The binder covered a patch of Endonuclease III-like protein 1, a DNA repair enzyme, where a helix displayed arginine, threonine and lysine side chains beside loops bearing a phenylalanine, a glutamine and another lysine.

Target: ALPLGTPPPPAERRTAQGHRDLPPAQEPGAERPRAAPWQPRRWRQQLERIRHMRSRRDAPVDRMGVQTCCDSGAAPQVMRYQVLLSLMLSSQTKDEVTSAAMQRLRQRGLTVDSILQMDDATLGQIIYPVGFWRTKVKYIKQTTAILKEQYGGDIPSTVEELVKLPGVGPKMAHLAMHIAWNRVTGISVDTHVHRITNRLKWVKKETKSPEETRLALEDWLPRDLWKEINWLLVGFGQQTCLPVNPRCGECLNRDICPAAKRR

Starting binder, 89 residues: DLLALFRGATKRNARRVIRRLEEKLAALQAAGDPATKDLQDRILDQIDFLENGIEEAPGERFDEDFSYEFYENSRKLLPDEELRRLFRQ

The predicted pose of the binder on its target:
Amino acid sequence: ALPLGTPPPPAERRTAQGHRDLPPAQEPGAERPRAAPWQPRRWRQQLERIRHMRSRRDAPVDRMGVQTCCDSGAAPQVMRYQVLLSLMLSSQTKDEVTSAAMQRLRQRGLTVDSILQMDDATLGQIIYPVGFWRTKVKYIKQTTAILKEQYGGDIPSTVEELVKLPGVGPKMAHLAMHIAWNRVTGISVDTHVHRITNRLKWVKKETKSPEETRLALEDWLPRDLWKEINWLLVGFGQQTCLPVNPRCGECLNRDICPAAKRR
Amino acid sequence: DLLALFRGATKRNARRVIRRLEEKLAALQAAGDPATKDLQDRILDQIDFLENGIEEAPGERFDEDFSYEFYENSRKLLPDEELRRLFRQ
């Protein structure tokens, strides 16, 4: 079931018992990969054409720096905390507003201890007008207390533990793993990635949210592409595969895209 | 589907949600229960988010990113059926 168009293997129970995982005659060696999961038709060709369209690196995402900032001279755990804090502030907030808030916090010595010693009203004044600043004050204080009490003042190093922190969801946890721990643990899916992958039918069934899309993509997309795919599709969505009136006439995928519209 | 309604969200839809959130906030404030302080803060944050979106959006319809956040945050504060009603009128 490896070729394109072959259905995924039956929903064999992947049981610990291993009853009939694979027929013996189909395993020429223990190192053979398992049967390939479902994959979208022509996805490699579609991806290569997107790479070509993105080769000039002239989308807004290519000009905006990724991040933010941590104090590059600080101890590693302080830097990791500042990464997590910047991610918590950045949700639903413009980059320049987040950057300014982080600068104000860093001017006061930004550490787990300094945040815990700061009262809520002062923290709120410093981060204002970050989006949802009232709620974020509470999440930041609660999360920082957990880090102090349970993680020795460092942030957790797994997605499973990160998502348990107040104010930290799956997208933020994967970004923290990538930026703070330099580990790619999942595909970053925003509305561009969500829209485009549904248009290309890179998901078996239409998904309703970026999180559903993340899970659906992770089921089949090779891991070595997970970091690249966000950057590619965000820029493609900014320039060509627009939310409204996509520029299908300029899209190299127009002849193999299920959602293409004539120009 | 509720998310499908929000994909076409307009400034009018946002103003109606703001009004409903203001009514809910006023009721919580009148009841005076300190256990609702966190909920009141979340309501105020969502009102700010929607007001800023109305001011900044160039047209009557919101872009896809804003519409998704509008959906995600509003359903934490109001029942789905109430949100559907606010979008149908």

Every structure and binding effect we will look at was computed, and none was measured.

## Design 1: position 69

The sequence containing lysine in place of Glu69 was predicted to bind far more loosely. The glutamate, on the binder's fourth helix, had hydrogen-bonded to target Gln92. The variant had no reliable placement on the target, so we couldn't see why it suffered.

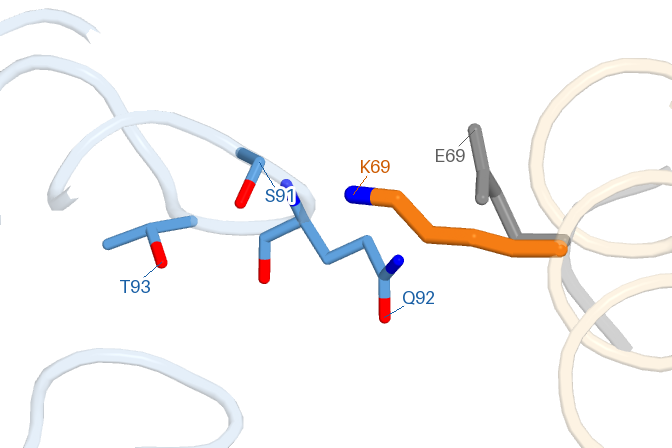
Lysine in place of Glu69, overlaid on the earlier pose near target Ser91, Gln92 and Thr93, with the old side chain gray, the new orange and the target blue. The close-ups each come from a single predicted structure, whose polar contacts are dashed; the description keeps to bonds found in a majority of the models.

## Design 2: positions 7 and 41

With histidine in place of Arg7 and lysine in place of Asp41, predicted affinity fell steeply, and no dependable pose emerged. Arg7, on the first helix, had no lasting target contact. Asp41, on the third, had formed a salt bridge with target Lys138, so repulsion was a plausible, though unisolated, cause.

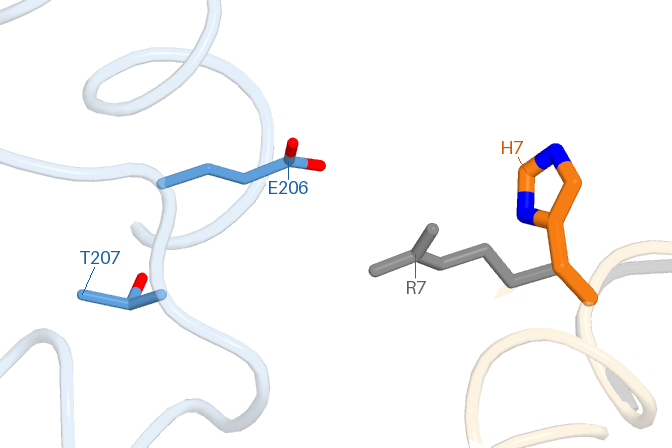
Histidine in place of Arg7, overlaid near target Glu206 and Thr207.

## Design 3: positions 56 and 65

Relative to the running best, aspartate in place of Glu56 with threonine in place of Asp65 made the modelled interaction much weaker. Glu56 had paired with target Lys94, and Asp65 had hydrogen-bonded to target Thr191. A shorter acid might have fallen short of the lysine, but the uncertain pose left that open.

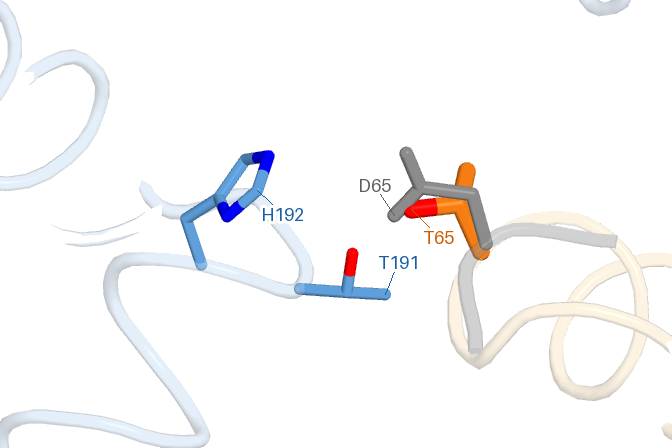
Threonine in place of Asp65, overlaid near target Thr191 and His192.

## Design 4: positions 37 and 45

In this model, glutamate in place of Lys37 and isoleucine in place of Asp45 appeared to leave the binder far worse at binding, with no settled position. Asp45 had lain against target Phe132, formed a salt bridge with Arg134, and hydrogen-bonded to Thr135 and the backbone of both Arg134 and Thr135. Isoleucine could supply none of those polar bonds, perhaps outweighing any relief from removing Lys37's positive charge near target Lys138.

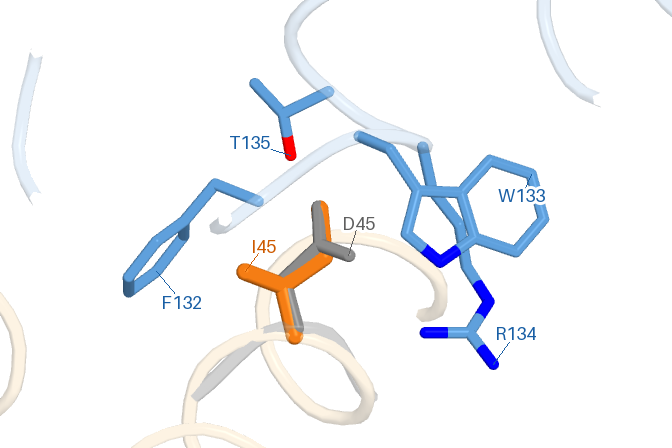
Isoleucine in place of Asp45, overlaid near target Phe132, Arg134 and Thr135.

## Design 5: position 44

The sequence with methionine in place of Leu44 was predicted to bind about as tightly as the running best. Both side chains rested against target Arg134, suggesting that either nonpolar group could cover the arginine. We stayed with leucine.

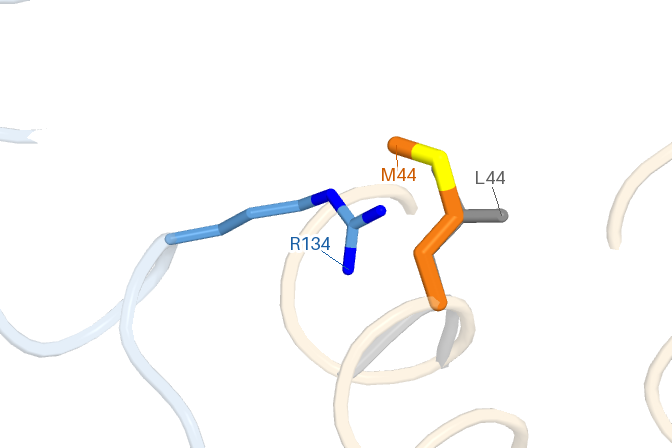
Methionine in place of Leu44, beside target Arg134.

## Design 6: positions 3 and 38

For lysine in place of Leu3 and glycine in place of Asp38, computed affinity dropped sharply, and the placement became unreliable. Leu3 had only grazed target Lys208, while Asp38 had made a salt bridge with target Lys138. Glycine removed that charge and may have loosened the third helix, though the lysine could also have contributed.

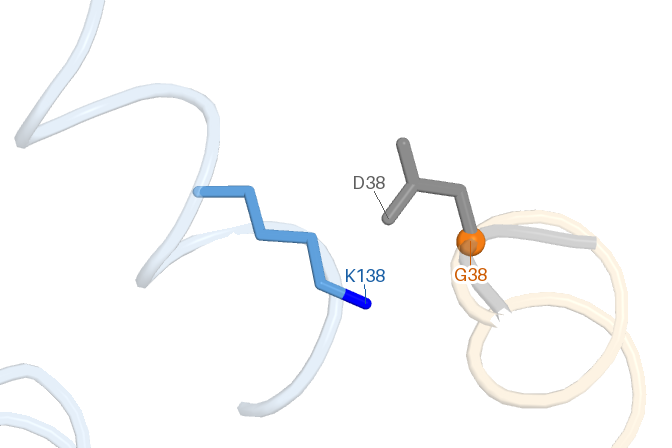
Glycine in place of Asp38, overlaid near target Lys138.

## Design 7: position 65

Isoleucine in place of Asp65 made the predicted interaction neither stronger nor weaker. The hydrogen bond to target Thr191 disappeared, and isoleucine leaned on target His192 instead. The bond was apparently dispensable, or the new contact compensated. The change wasn't kept.

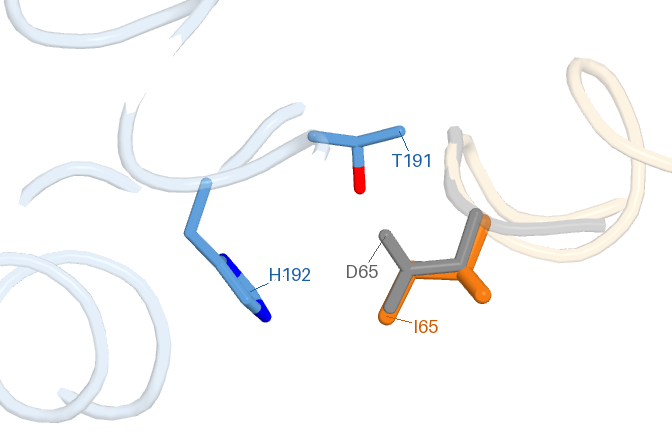
Isoleucine in place of Asp65, with target Thr191 and His192.

## Design 8: positions 45 and 65

Isoleucine in place of Asp45, now with lysine in place of Asp65, left the modelled binder much worse at binding and without a credible pose. Position 65 had just tolerated losing its acid, so suspicion fell on the missing bonds to target Arg134 and Thr135, although lysine was never tested alone.

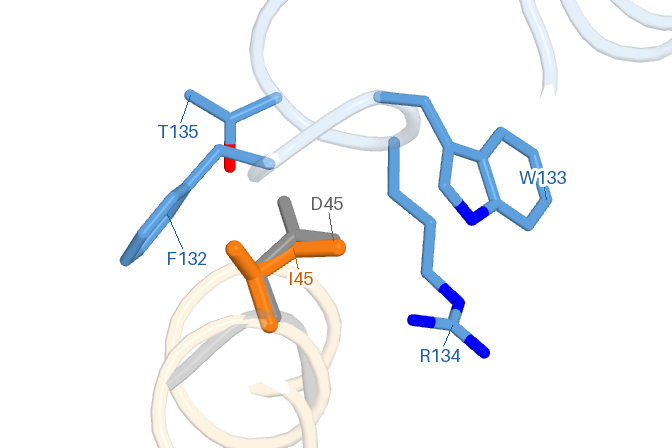
Isoleucine in place of Asp45, overlaid beside target residues Phe132 through Thr135.

## Design 9: positions 1 and 48

The sequence containing leucine in place of Asp1 and glycine in place of Asp48 was expected to bind far more loosely. Asp1 had merely brushed target Lys208, whereas Asp48 had paired with target Arg134. Losing that salt bridge, or putting flexible glycine into a helix, might explain why no convincing complex appeared.

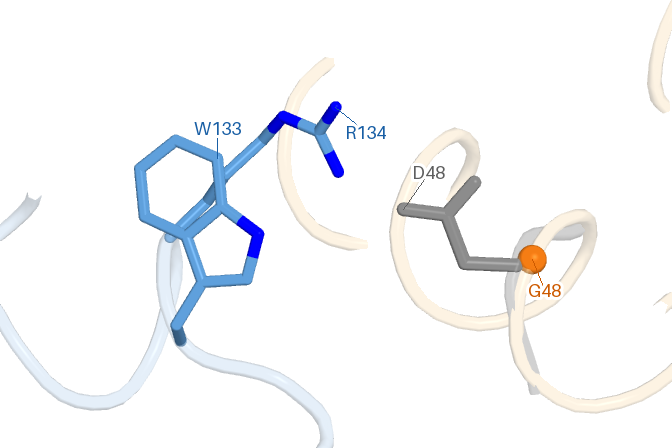
Glycine in place of Asp48, overlaid near target Trp133 and Arg134.

## Design 10: position 41

With threonine in place of Asp41, predicted affinity declined steeply, and the pose was doubtful. The aspartate had touched target Arg134 and paired with Lys138. Since this change came alone, it suggested that a neutral, branched side chain was a poor substitute for an acid between those positive charges.

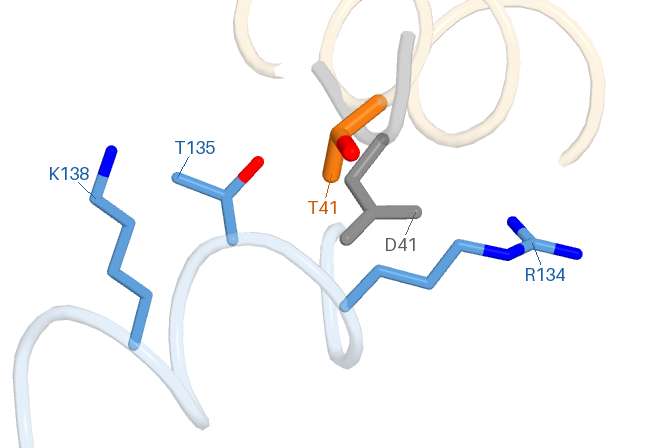
Threonine in place of Asp41, with target Arg134, Thr135 and Lys138.

## Design 11: position 37

Relative to the running best, leucine in place of Lys37 made the computed interaction much weaker, with no trustworthy placement. The lysine had sat near the like charge of target Lys138, so removing it might have seemed helpful. The contacts didn't explain this result.

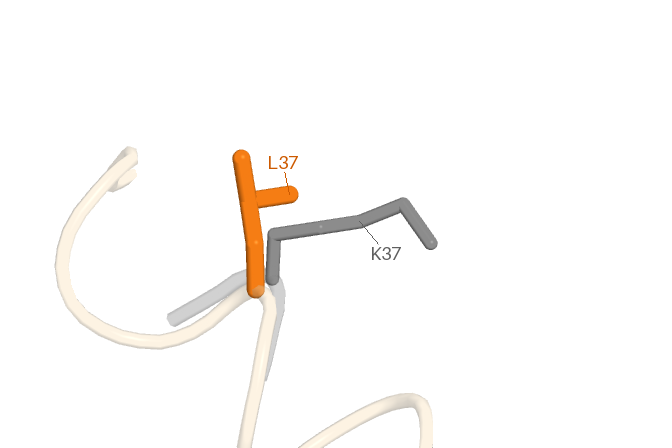
Leucine in place of Lys37, overlaid on the earlier pose, with no target residue close enough to draw.

## Design 12: positions 56 and 73

In this model, serine in place of Glu56 and tryptophan in place of Asn73 appeared to leave the binder worse at binding. Serine lost the salt bridge to target Lys94. Tryptophan, on the fourth helix, lay against target Gln92 and Phe132 but lacked asparagine's hydrogen bond to Gln92. Either loss could have mattered.

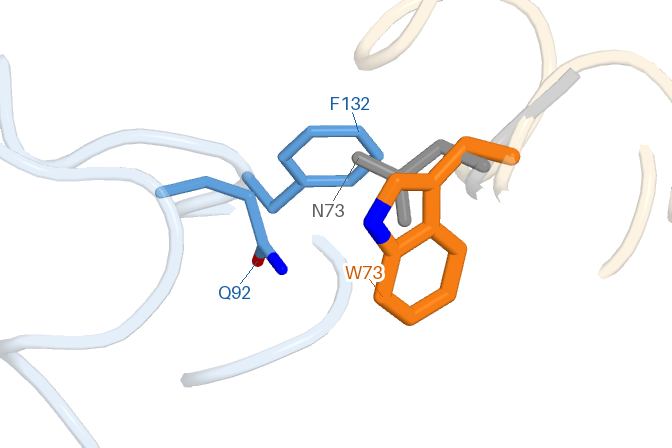
Tryptophan in place of Asn73, with target Gln92 and Phe132.

## Design 13: position 64

The sequence with glutamine in place of Glu64 bound with essentially unchanged predicted tightness. The salt bridge to target Arg195 vanished, while binder Asp63 gained contact with target Pro243 and Val244, possibly offsetting it. We kept the glutamate.

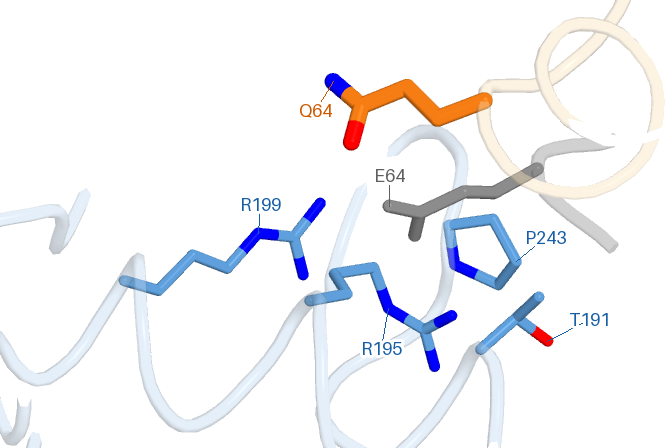
Glutamine in place of Glu64, with target Thr191, Arg195, Arg199 and Pro243.

## Design 14: positions 45 and 64

For alanine in place of Asp45 and aspartate in place of Glu64, modelled affinity fell far below the running best, with no clear pose. Glu64's bridge to target Arg195 had looked expendable, so the likelier cause was alanine's inability to bond with target Arg134 and Thr135.

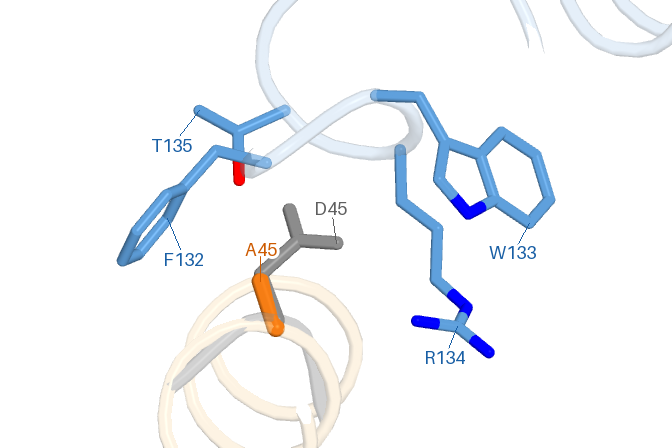
Alanine in place of Asp45, overlaid near target Phe132, Arg134 and Thr135.

## Design 15: position 45

Glutamate in place of Asp45 made the predicted interaction far weaker and the placement unreliable. Here the charge was preserved, and the side chain grew by just one carbon. We could infer that bonding to the backbone of target Arg134 and Thr135 required aspartate's particular reach.

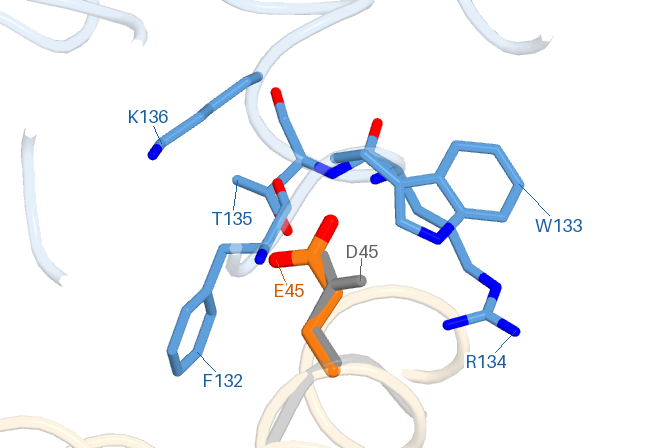
Glutamate in place of Asp45, overlaid near target residues Phe132 through Lys136.

## Design 16: positions 42 and 69

Glutamine in place of Arg42, together with lysine in place of Glu69, left the modelled binder better at binding. Position 42 skimmed target Thr135 before and after, and Lys69 rested against target Gln92 without the former hydrogen bond.

Remember that this lysine alone had fared very badly, so Gln42 made the difference in its company. Perhaps removing arginine eased repulsion from the positive target helix, but the contacts didn't show that, and Gln42 was never tried alone. Both changes entered the running best.

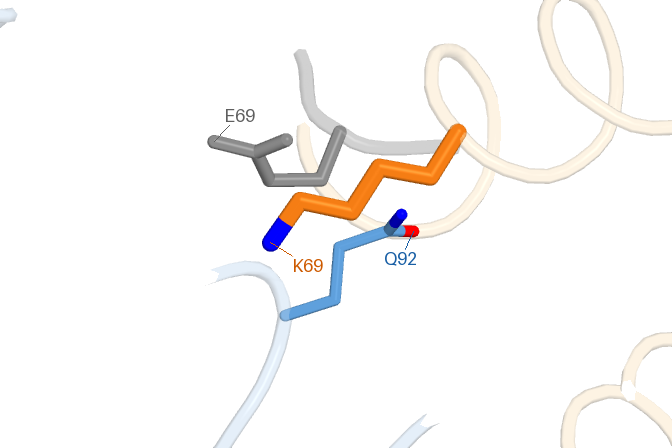
Lysine in place of Glu69, beside target Gln92.

## Design 17: position 46

The sequence that added leucine in place of Gln46 was predicted to bind more tightly than the new running best, and we kept it. Both residues made only glancing contact with target Phe132. Leucine may have suited that aromatic neighbor or steadied the third helix, but the contacts offered no clear explanation.

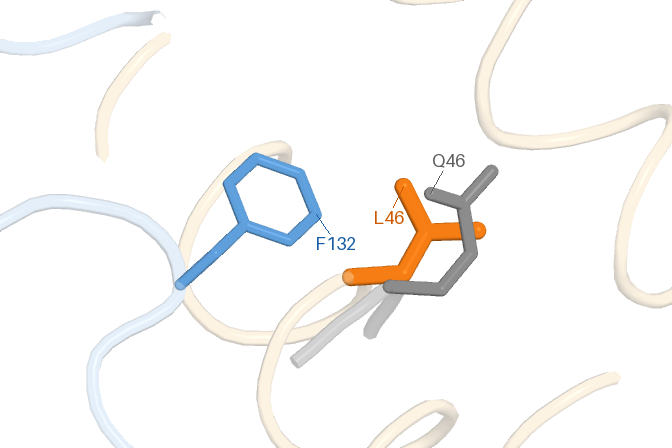
Leucine in place of Gln46, near target Phe132.

## What this target wanted

The best design overall carried Gln42, Leu46 and Lys69. Its modelled interface was confident, and its predicted binding was far better than at the start.

Final binder: DLLALFRGATKRNARRVIRRLEEKLAALQAAGDPATKDLQDQILDLIDFLENGIEEAPGERFDEDFSYKFYENSRKLLPDEELRRLFRQ

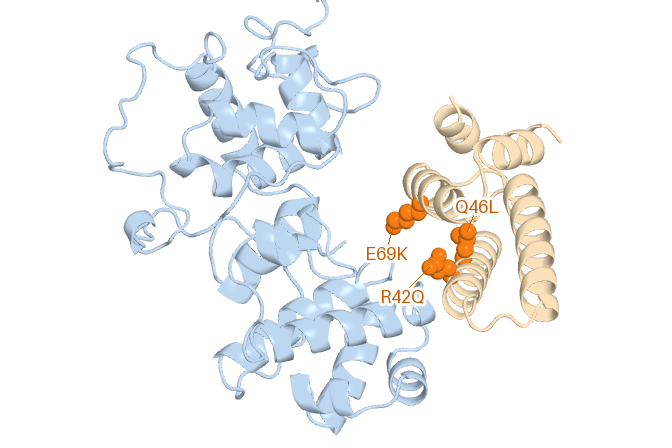
The final complex, with the target pale blue, the binder pale orange and the changed side chains as orange spheres.

The predictions favored an acidic third helix facing the target's positive one. Asp45 was central, bonding to target Arg134 and Thr135, and even glutamate couldn't replace it. Binder Asp38 paired with target Lys138, Asp48 with Arg134, and Glu56 with Lys94, although these acids were only changed alongside other residues. Asp41 still touched target Arg134, but its salt bridge was absent from the final model.

Nonpolar side chains suited the neighboring positions: leucine or methionine at 44 against target Arg134, and Phe49 and Leu46 by target Phe132. On the fourth helix, Asn73 hydrogen-bonded to target Gln92, while positions 64 and 65 each tolerated a neutral replacement.

Finally, the predictions favored keeping Lys37 and the third helix's interface aspartates, and avoiding Lys69 unless Gln42 came with it.